Client: The target is a thioesterase domain-containing protein, with this sequence: MTFDKDKILAMCNTMCKNTLMETLKIEFTNAGEDFLVATMPVNSGVHQPMGLLHGGASVALAESVGSAASMLFVNPELSEIRGIEISANHLRAKREGIVTGTARIVHKGRSIHLWEIKITDENDKLISLCKLTNMVLPKRKI

The starting design is a 74-residue minibinder: DEVERILDEAQAFLRSAFGKNEGSLPKARELRREALEVYEKAGDDEEAREAAKQLLDAFDFFEYRYNKWRRERR

Predicted starting complex, target first:
């Protein structure tokens, strides 16, 4: 049975409403069993002062994709996901166009998910390499 | 506008429900029915039709996930 990625993407994109992801115009575009992909346009809305893609905007894309990916792999009745660390190496400048964030699972443990997120340009060149650590926490009544 | 209210309520439910499933399936099915009516009656309103279609697909994923996790807990 093939995985229905269109329905997953619809859910991910629906959850963007009224969040930072909508502000940055992040759009989820592909999904599989162990990866999730989103895009973000690069324009003045995400520039740093010299007119290049802000490294922090790349990190926001990476965290958005990695956290959504973790949520897809847990039972939402029993667990919540909390981002605890993200690291980034910014390797190439980008002025305009679109960047793509591809999150792939590195480690999916009972309490920890580790994601690698590659931020790439339209030619698949690496813009930034990110790693995101998410805690998988049991839900408690408040 | 009733159409806008229905779409907004459905979006808010699904955004909130991404992090939880508990006790929500009857409500999700109710909201999906309302989104379906918007989709079918949209006529030339492409924006409403596209928004409703996305919601229908998102509700289908919600129900799939709800049923998947219930079975796996057993």
């Amino acid at each position: 049975m093939t995985f229905d990625k269109d329905k997953i993407l619809a859910m991910c994109n629906t959850m963007c409403k009224n969040t930072l992801m909508e502000t940055l115009k992040i759009e989820f575009t592909n999904a599989g069993e162990d990866f999730l992909v989103a895009t973000m346009p690069v324009n003045s809305g995400v520039h740093q002062p010299m007119g290049l893609l802000h490294g922090g905007a790349s990190v926001a894309l990476a965290e958005s994709v990695g956290s959504a990916a973790s949520m897809l792999f847990v039972n939402p009745e029993l667990s919540e996901i909390r981002g605890i660390e993200i690291s980034a190496n910014h390797l190439r400048a980008k002025r305009e166009g679109i960047v793509t964030g591809t999150a792939r699972i590195v480690h999916k443990g009972r309490s920890i998910h580790l994601w690698e997120i590659k931020i790439t340009d339209e030619n698949d060149k690496l813009i930034s390499l990110c790693k995101l650590t998410n805690m998988v926490l049991p839900k408690r009544k408040i | 506008d009733e159409v806008e209210r229905i779409l907004d309520e459905a979006q808010a439910f699904l955004r909130s429900a991404f992090g939880k499933n508990e006790g929500s399936l009857p409500k999700a099915r109710e909201l999906r029915r309302e989104a379906l009516e918007v989709y079918e009656k949209a006529g030339d309103d492409e924006e409403a039709r596209e928004a409703a279609k996305q919601l229908l697909d998102a509700f289908d994923f919600f129900e799939y996930r709800y049923n998947k996790w219930r079975r796996e807990r057993r």

Which site does it occupy?

Consultant: Binder helices 1 and 3 lie against a helical stretch of the target from Lys7 to Met15, together with Met71 and Leu72 from another helix. Target loops add Lys17, Val74 to Glu77, and Lys139. Every structure and outcome here is a computed prediction, and none is a laboratory measurement. Each round is compared with the parent sequence, meaning the best design up to that point.

Client: The first round is S16A, in helix 1. What happens?

Consultant: Predicted affinity is about the same. Neither serine nor alanine keeps steady contact with the target here, so the hydroxyl seems dispensable. Binder Glu22 and Trp69 lose some contacts at no evident cost, and the parent sequence keeps Ser16.

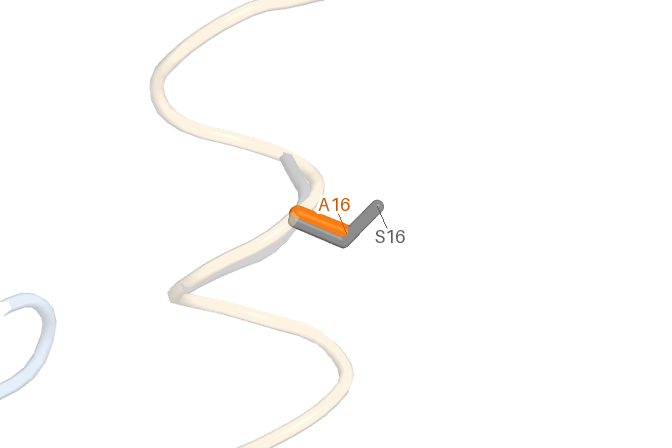
S16A, with the old side chain gray and the new one orange; target residues, blue in close-ups, are too distant to appear here. Dashes in these pictures mark polar contacts in a single prediction; only those that persist from model to model count as bonds in the text.

Client: What about R15Y, next door?

Consultant: It is predicted to bind much more weakly. Binder Arg15 rests against target Met15 and hydrogen-bonds to the backbone of target Lys17. With tyrosine, the binder has no reliable placement, perhaps because a rigid ring cannot reproduce arginine's reach to that backbone.

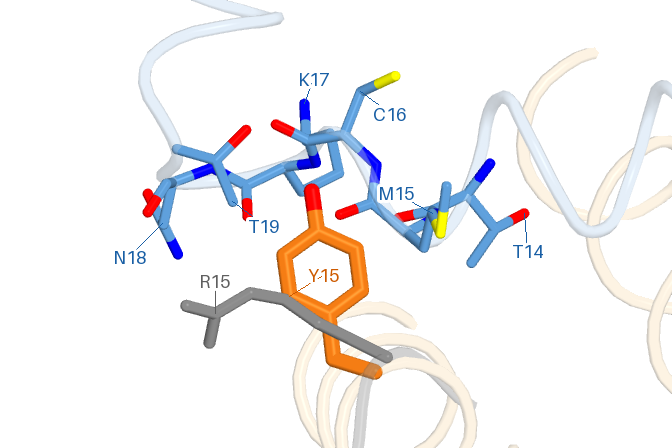
R15Y laid onto the earlier pose, with target Thr14 through Thr19.

Client: And L14F, also in helix 1?

Consultant: The modelled interaction gets far weaker. Binder Leu14 fits against target Met11 and Thr14, whereas the phenylalanine variant has no convincing bound arrangement. Both side chains are hydrophobic, so size or shape is the likely problem.

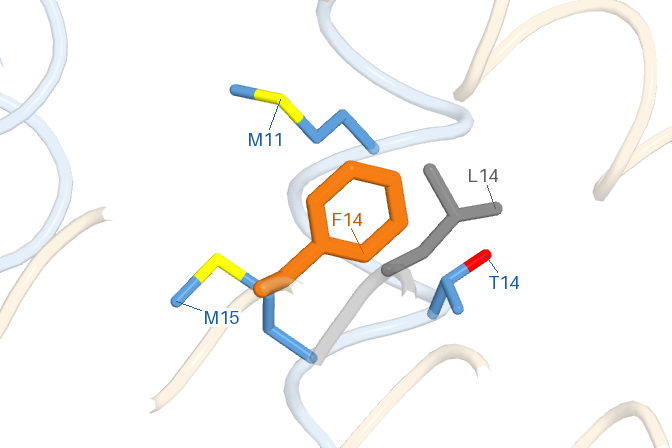
L14F beside target Met11, Thr14 and Met15.

Client: How does R15D fare?

Consultant: Predicted affinity is much lower, and the binder's position becomes uncertain. Aspartate is short and negative, so it probably can neither cover target Met15 nor donate the hydrogen bond that arginine offers the Lys17 backbone.

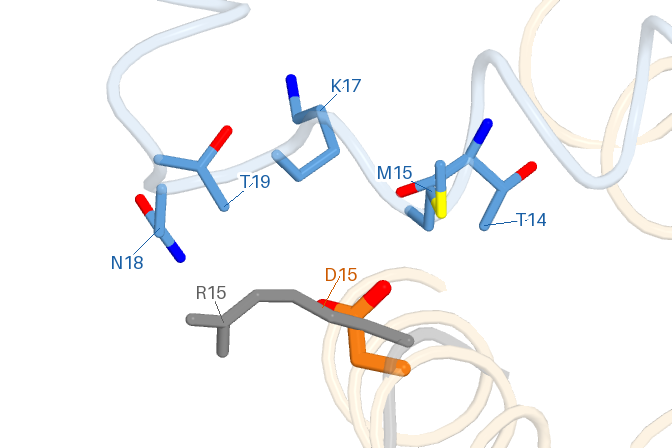
R15D on the earlier pose, near target Met15, Lys17 and Asn18.

Client: What does D60V do in helix 3?

Consultant: That variant is predicted to bind far more weakly. Binder Asp60 lies against target Lys7 and forms a salt bridge with it. Valine has no charge to offer the lysine, which may be why no dependable complex emerges.

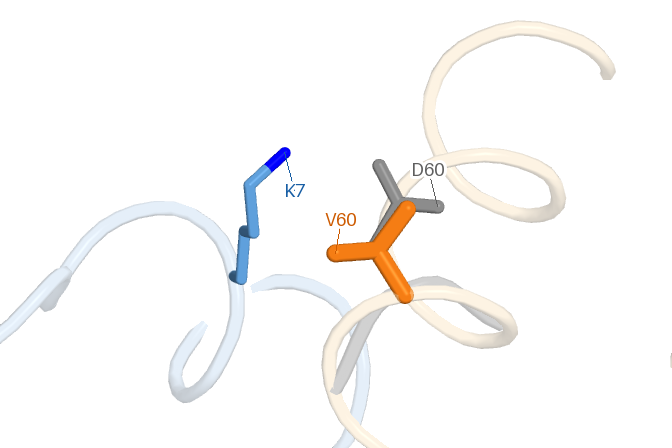
D60V on the earlier pose, with target Lys7.

Client: Back in helix 1, what comes of R15M?

Consultant: The modelled interaction is much weaker, with no settled binding geometry. Methionine could in principle lie against target Met15, but its side chain cannot donate a hydrogen bond to Lys17. Taken with tyrosine and aspartate, this suggests the position needs arginine's combination of length and a charged, hydrogen-donating tip.

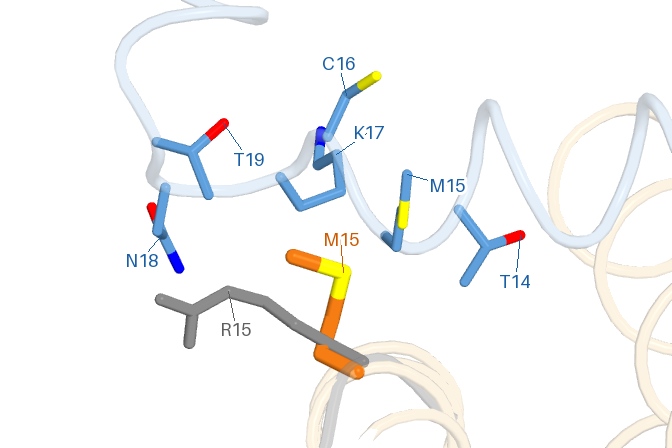
R15M on the earlier pose, alongside target Thr14 through Thr19.

Client: And K20R, at the end of helix 1?

Consultant: It is predicted to bind more tightly. Binder Lys20 only grazes target Pro76 and Lys139, and Arg20 has no consistent target contact. Binder Glu22 also loses its contact with target Glu77, so the contacts do not explain the gain. K20R enters the parent sequence.

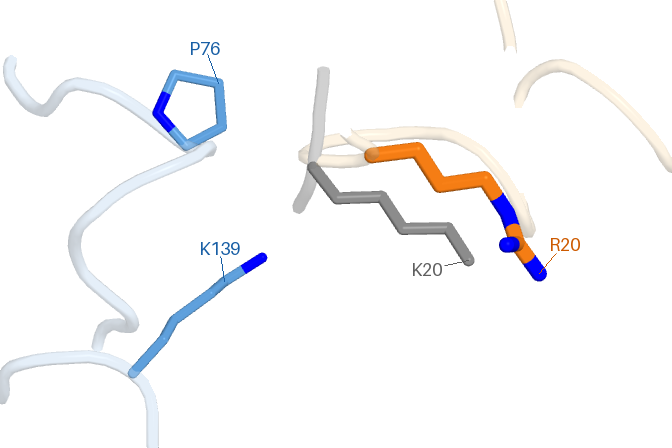
K20R with target Pro76 and Lys139.

Client: What is the effect of Q54L, in helix 3?

Consultant: Predicted affinity is far lower. Binder Gln54 sits against target Ala10 and hydrogen-bonds to Thr14, while the leucine variant cannot be placed with confidence. Leucine lacks the amide, so losing that polar link is a plausible cause.

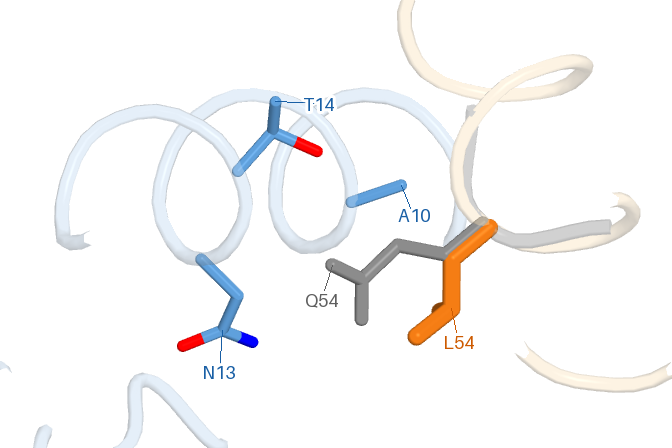
Q54L on the earlier pose, with target Ala10, Asn13 and Thr14.

Client: How about G19L, near the end of helix 1?

Consultant: The modelled interaction gets stronger. Binder Gly19 makes a backbone hydrogen bond to target Lys139; Leu19 trades this for side-chain packing against target Met15 and Met71. Binder Phe18 already touches both methionines, so leucine probably extends that hydrophobic patch. Binder Asn21 also gains contact with target Pro76. G19L is carried forward with K20R.

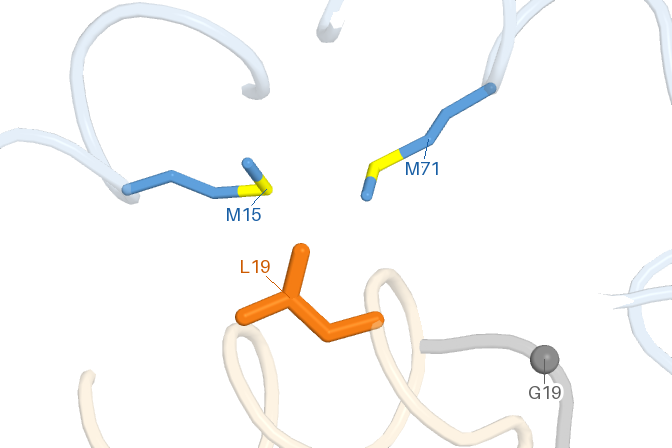
G19L with target Met15 and Met71, the old binder laid onto the new pose.

Client: What does N21D do, in the loop after helix 1?

Consultant: It is predicted to bind much more weakly. Binder Asn21 leans on target Pro76 and Glu77, but Asp21 has no lasting contact with the target. The two side chains are similar in shape, so repulsion from the negative Glu77 is a reasonable inference.

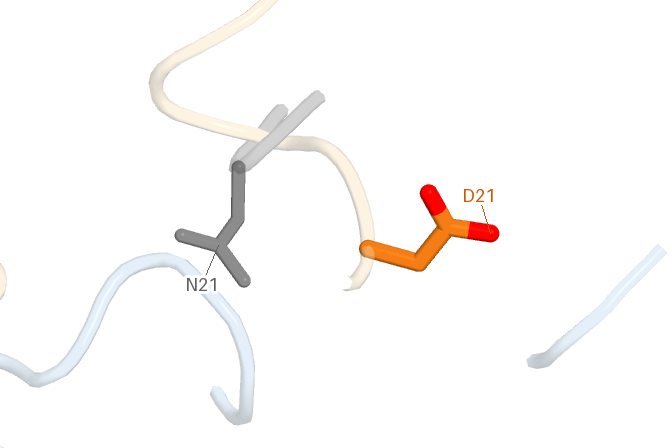
N21D, the old binder laid onto the new pose, with no target residue near enough to draw.

Client: And R65E, in helix 3?

Consultant: Predicted affinity is much lower. Binder Arg65 hydrogen-bonds to the backbones of target Met71 and Val74 and touches Pro76. Glutamate cannot donate to backbone carbonyls and may be repelled by them, which could explain why this variant finds no clear position on the target.

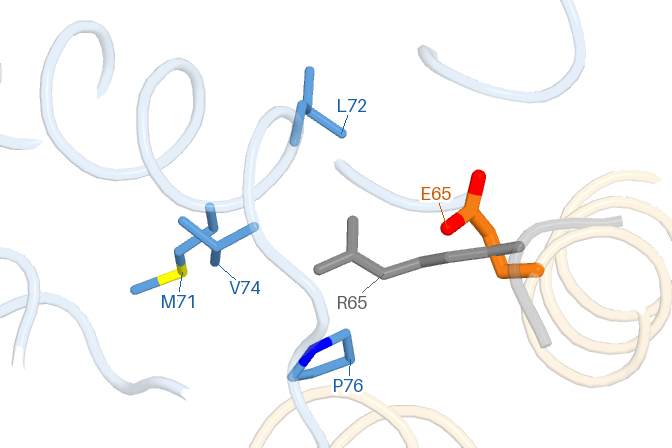
R65E among target Met71, Leu72, Val74 and Pro76.

Client: What follows from D60N, in the same helix?

Consultant: The modelled interaction gets far weaker, and the bound arrangement is unreliable. Asparagine keeps roughly the shape of binder Asp60 but cannot form its salt bridge with target Lys7. Since valine fares similarly, negative charge looks like the useful feature here.

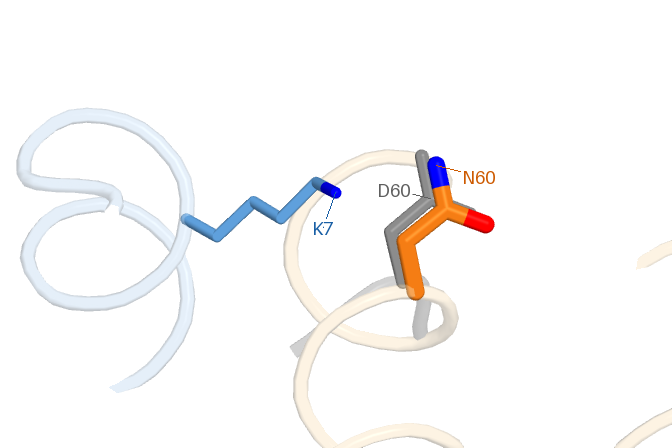
D60N next to target Lys7.

Client: How does the loop respond to N21Y?

Consultant: This variant is predicted to bind far more weakly. Where binder Asn21 meets target Pro76 and Glu77, tyrosine leaves no trustworthy complex to inspect. It is uncharged, so the repulsion proposed for aspartate cannot apply; its large ring may instead crowd the target loop.

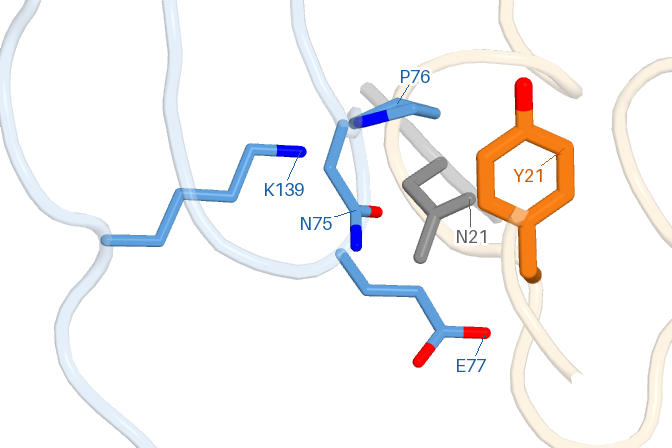
N21Y on the earlier pose, with target Asn75, Pro76, Glu77 and Lys139.

Client: What about Q54W, in helix 3?

Consultant: Predicted affinity is far lower. Binder Gln54 now touches target Ala10 and Asn13 while hydrogen-bonding to Thr14, and with tryptophan the binder's placement is in doubt. Bulk may contribute, but the smaller leucine also does poorly, which points to the value of glutamine's well-positioned amide.

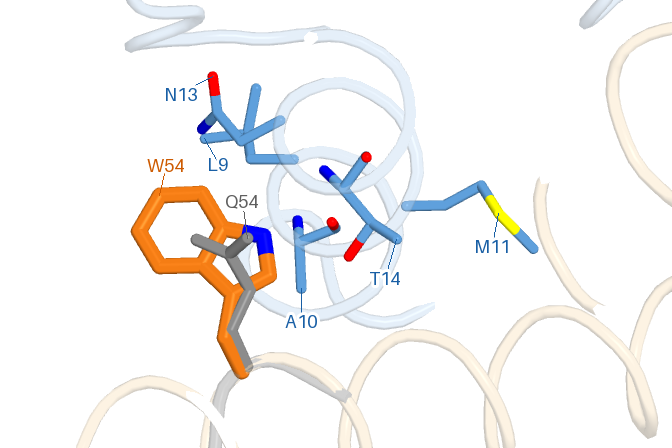
Q54W on the earlier pose, near target Ala10, Asn13 and Thr14.

Client: And N21G, in the loop?

Consultant: It is predicted to bind more tightly. Binder Asn21's packing against target Pro76 and Glu77 gives way to faint contact between Gly21 and target Pro76, Glu77 and Lys139. Binder Arg65 also stops touching Pro76, so added packing is not the explanation. Given aspartate and tyrosine, a small, neutral, flexible residue may suit this loop best. N21G joins the parent sequence.

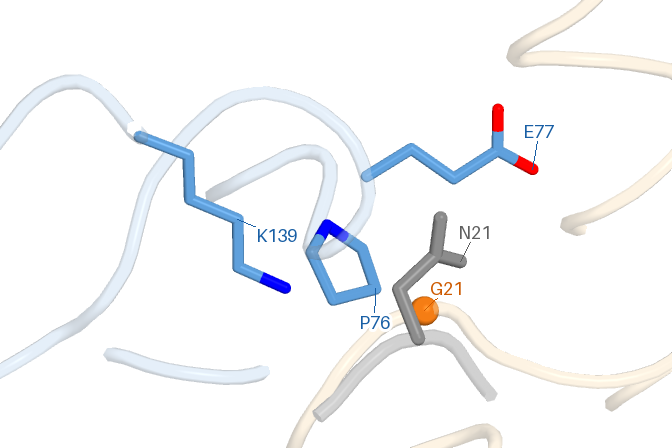
N21G with target Pro76, Glu77 and Lys139.

Client: What happens with D57L, in helix 3?

Consultant: The modelled interaction is essentially unchanged in strength. Binder Asp57 rests on target Lys7, and Leu57 reaches Ala10 as well. Meanwhile, binder Asp60 loses its salt bridge to Lys7, and binder Phe61 and Tyr64 lose contact with target Phe3. Gains and losses may cancel, which also suggests the bridge alone does not explain the preference for Asp60. The parent sequence keeps Asp57.

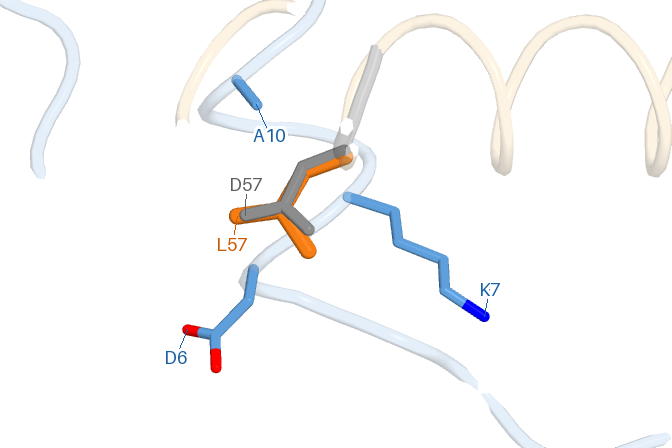
D57L beside target Asp6, Lys7 and Ala10.

Client: And D8N, in helix 1?

Consultant: Predicted affinity stays about level. Binder Asp8 only brushes target Lys17, and Asn8 has no stable contact, so this peripheral charge seems to matter little. The substitution is not kept.

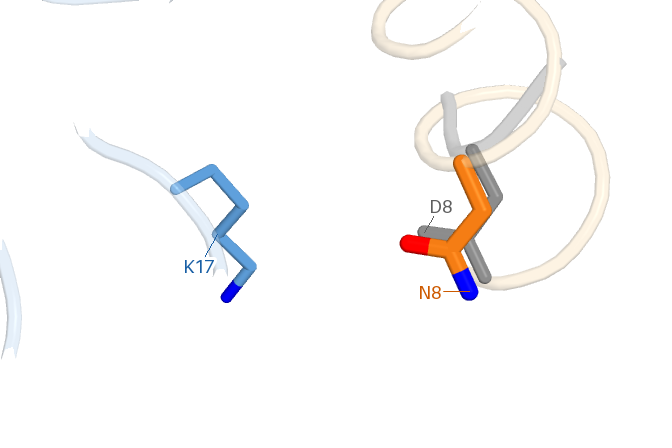
D8N with target Lys17.

Client: Which design is best overall?

Consultant: The one carrying G19L, K20R and N21G, which is predicted to bind far more tightly than the start and has a confidently modelled interface. Its sequence is: DEVERILDEAQAFLRSAFLRGEGSLPKARELRREALEVYEKAGDDEEAREAAKQLLDAFDFFEYRYNKWRRERR

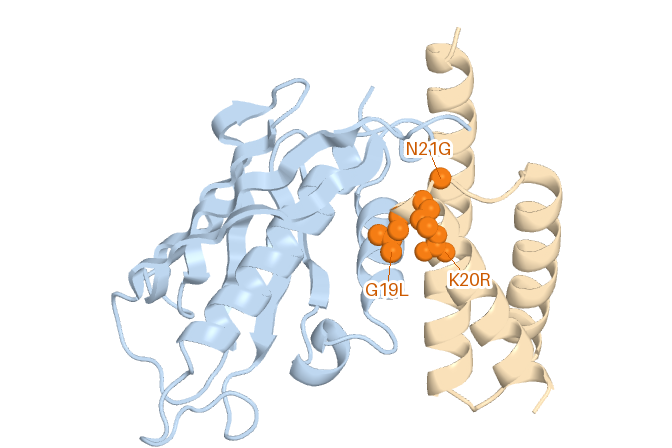
The whole final complex, target pale blue and binder pale orange, with the side chains that differ from the start as orange spheres.

Client: So what does this target want from a binder?

Consultant: The predictions favor a hydrophobic center with specific polar contacts around it. Binder Leu14, Phe18, Ala58 and Phe61 gather around target Met11, with the phenylalanines also reaching Leu72. Further out, binder Tyr64 meets target Phe3, binder Trp69 covers target Val74 to Pro76, and binder Arg73 pairs with target Glu77. Of these positions only 14 is varied, and it prefers leucine to phenylalanine.

For the polar contacts, they favor binder Arg15 and Arg65 to hydrogen-bond to the target backbone, Gln54 to reach target Thr14, and a negative Asp60 beside target Lys7. Where helix 1 ends, they favor leucine at 19 facing the target methionines, arginine at 20 and glycine at 21. In the final design Arg20 bonds to target Lys139 through its own backbone, so the benefit of its side chain remains unexplained.

The changes to avoid, on these predictions, are replacing the arginines at binder positions 15 and 65, putting a hydrophobic residue at 54, removing the charge at 60, and placing an acidic or bulky side chain at 21.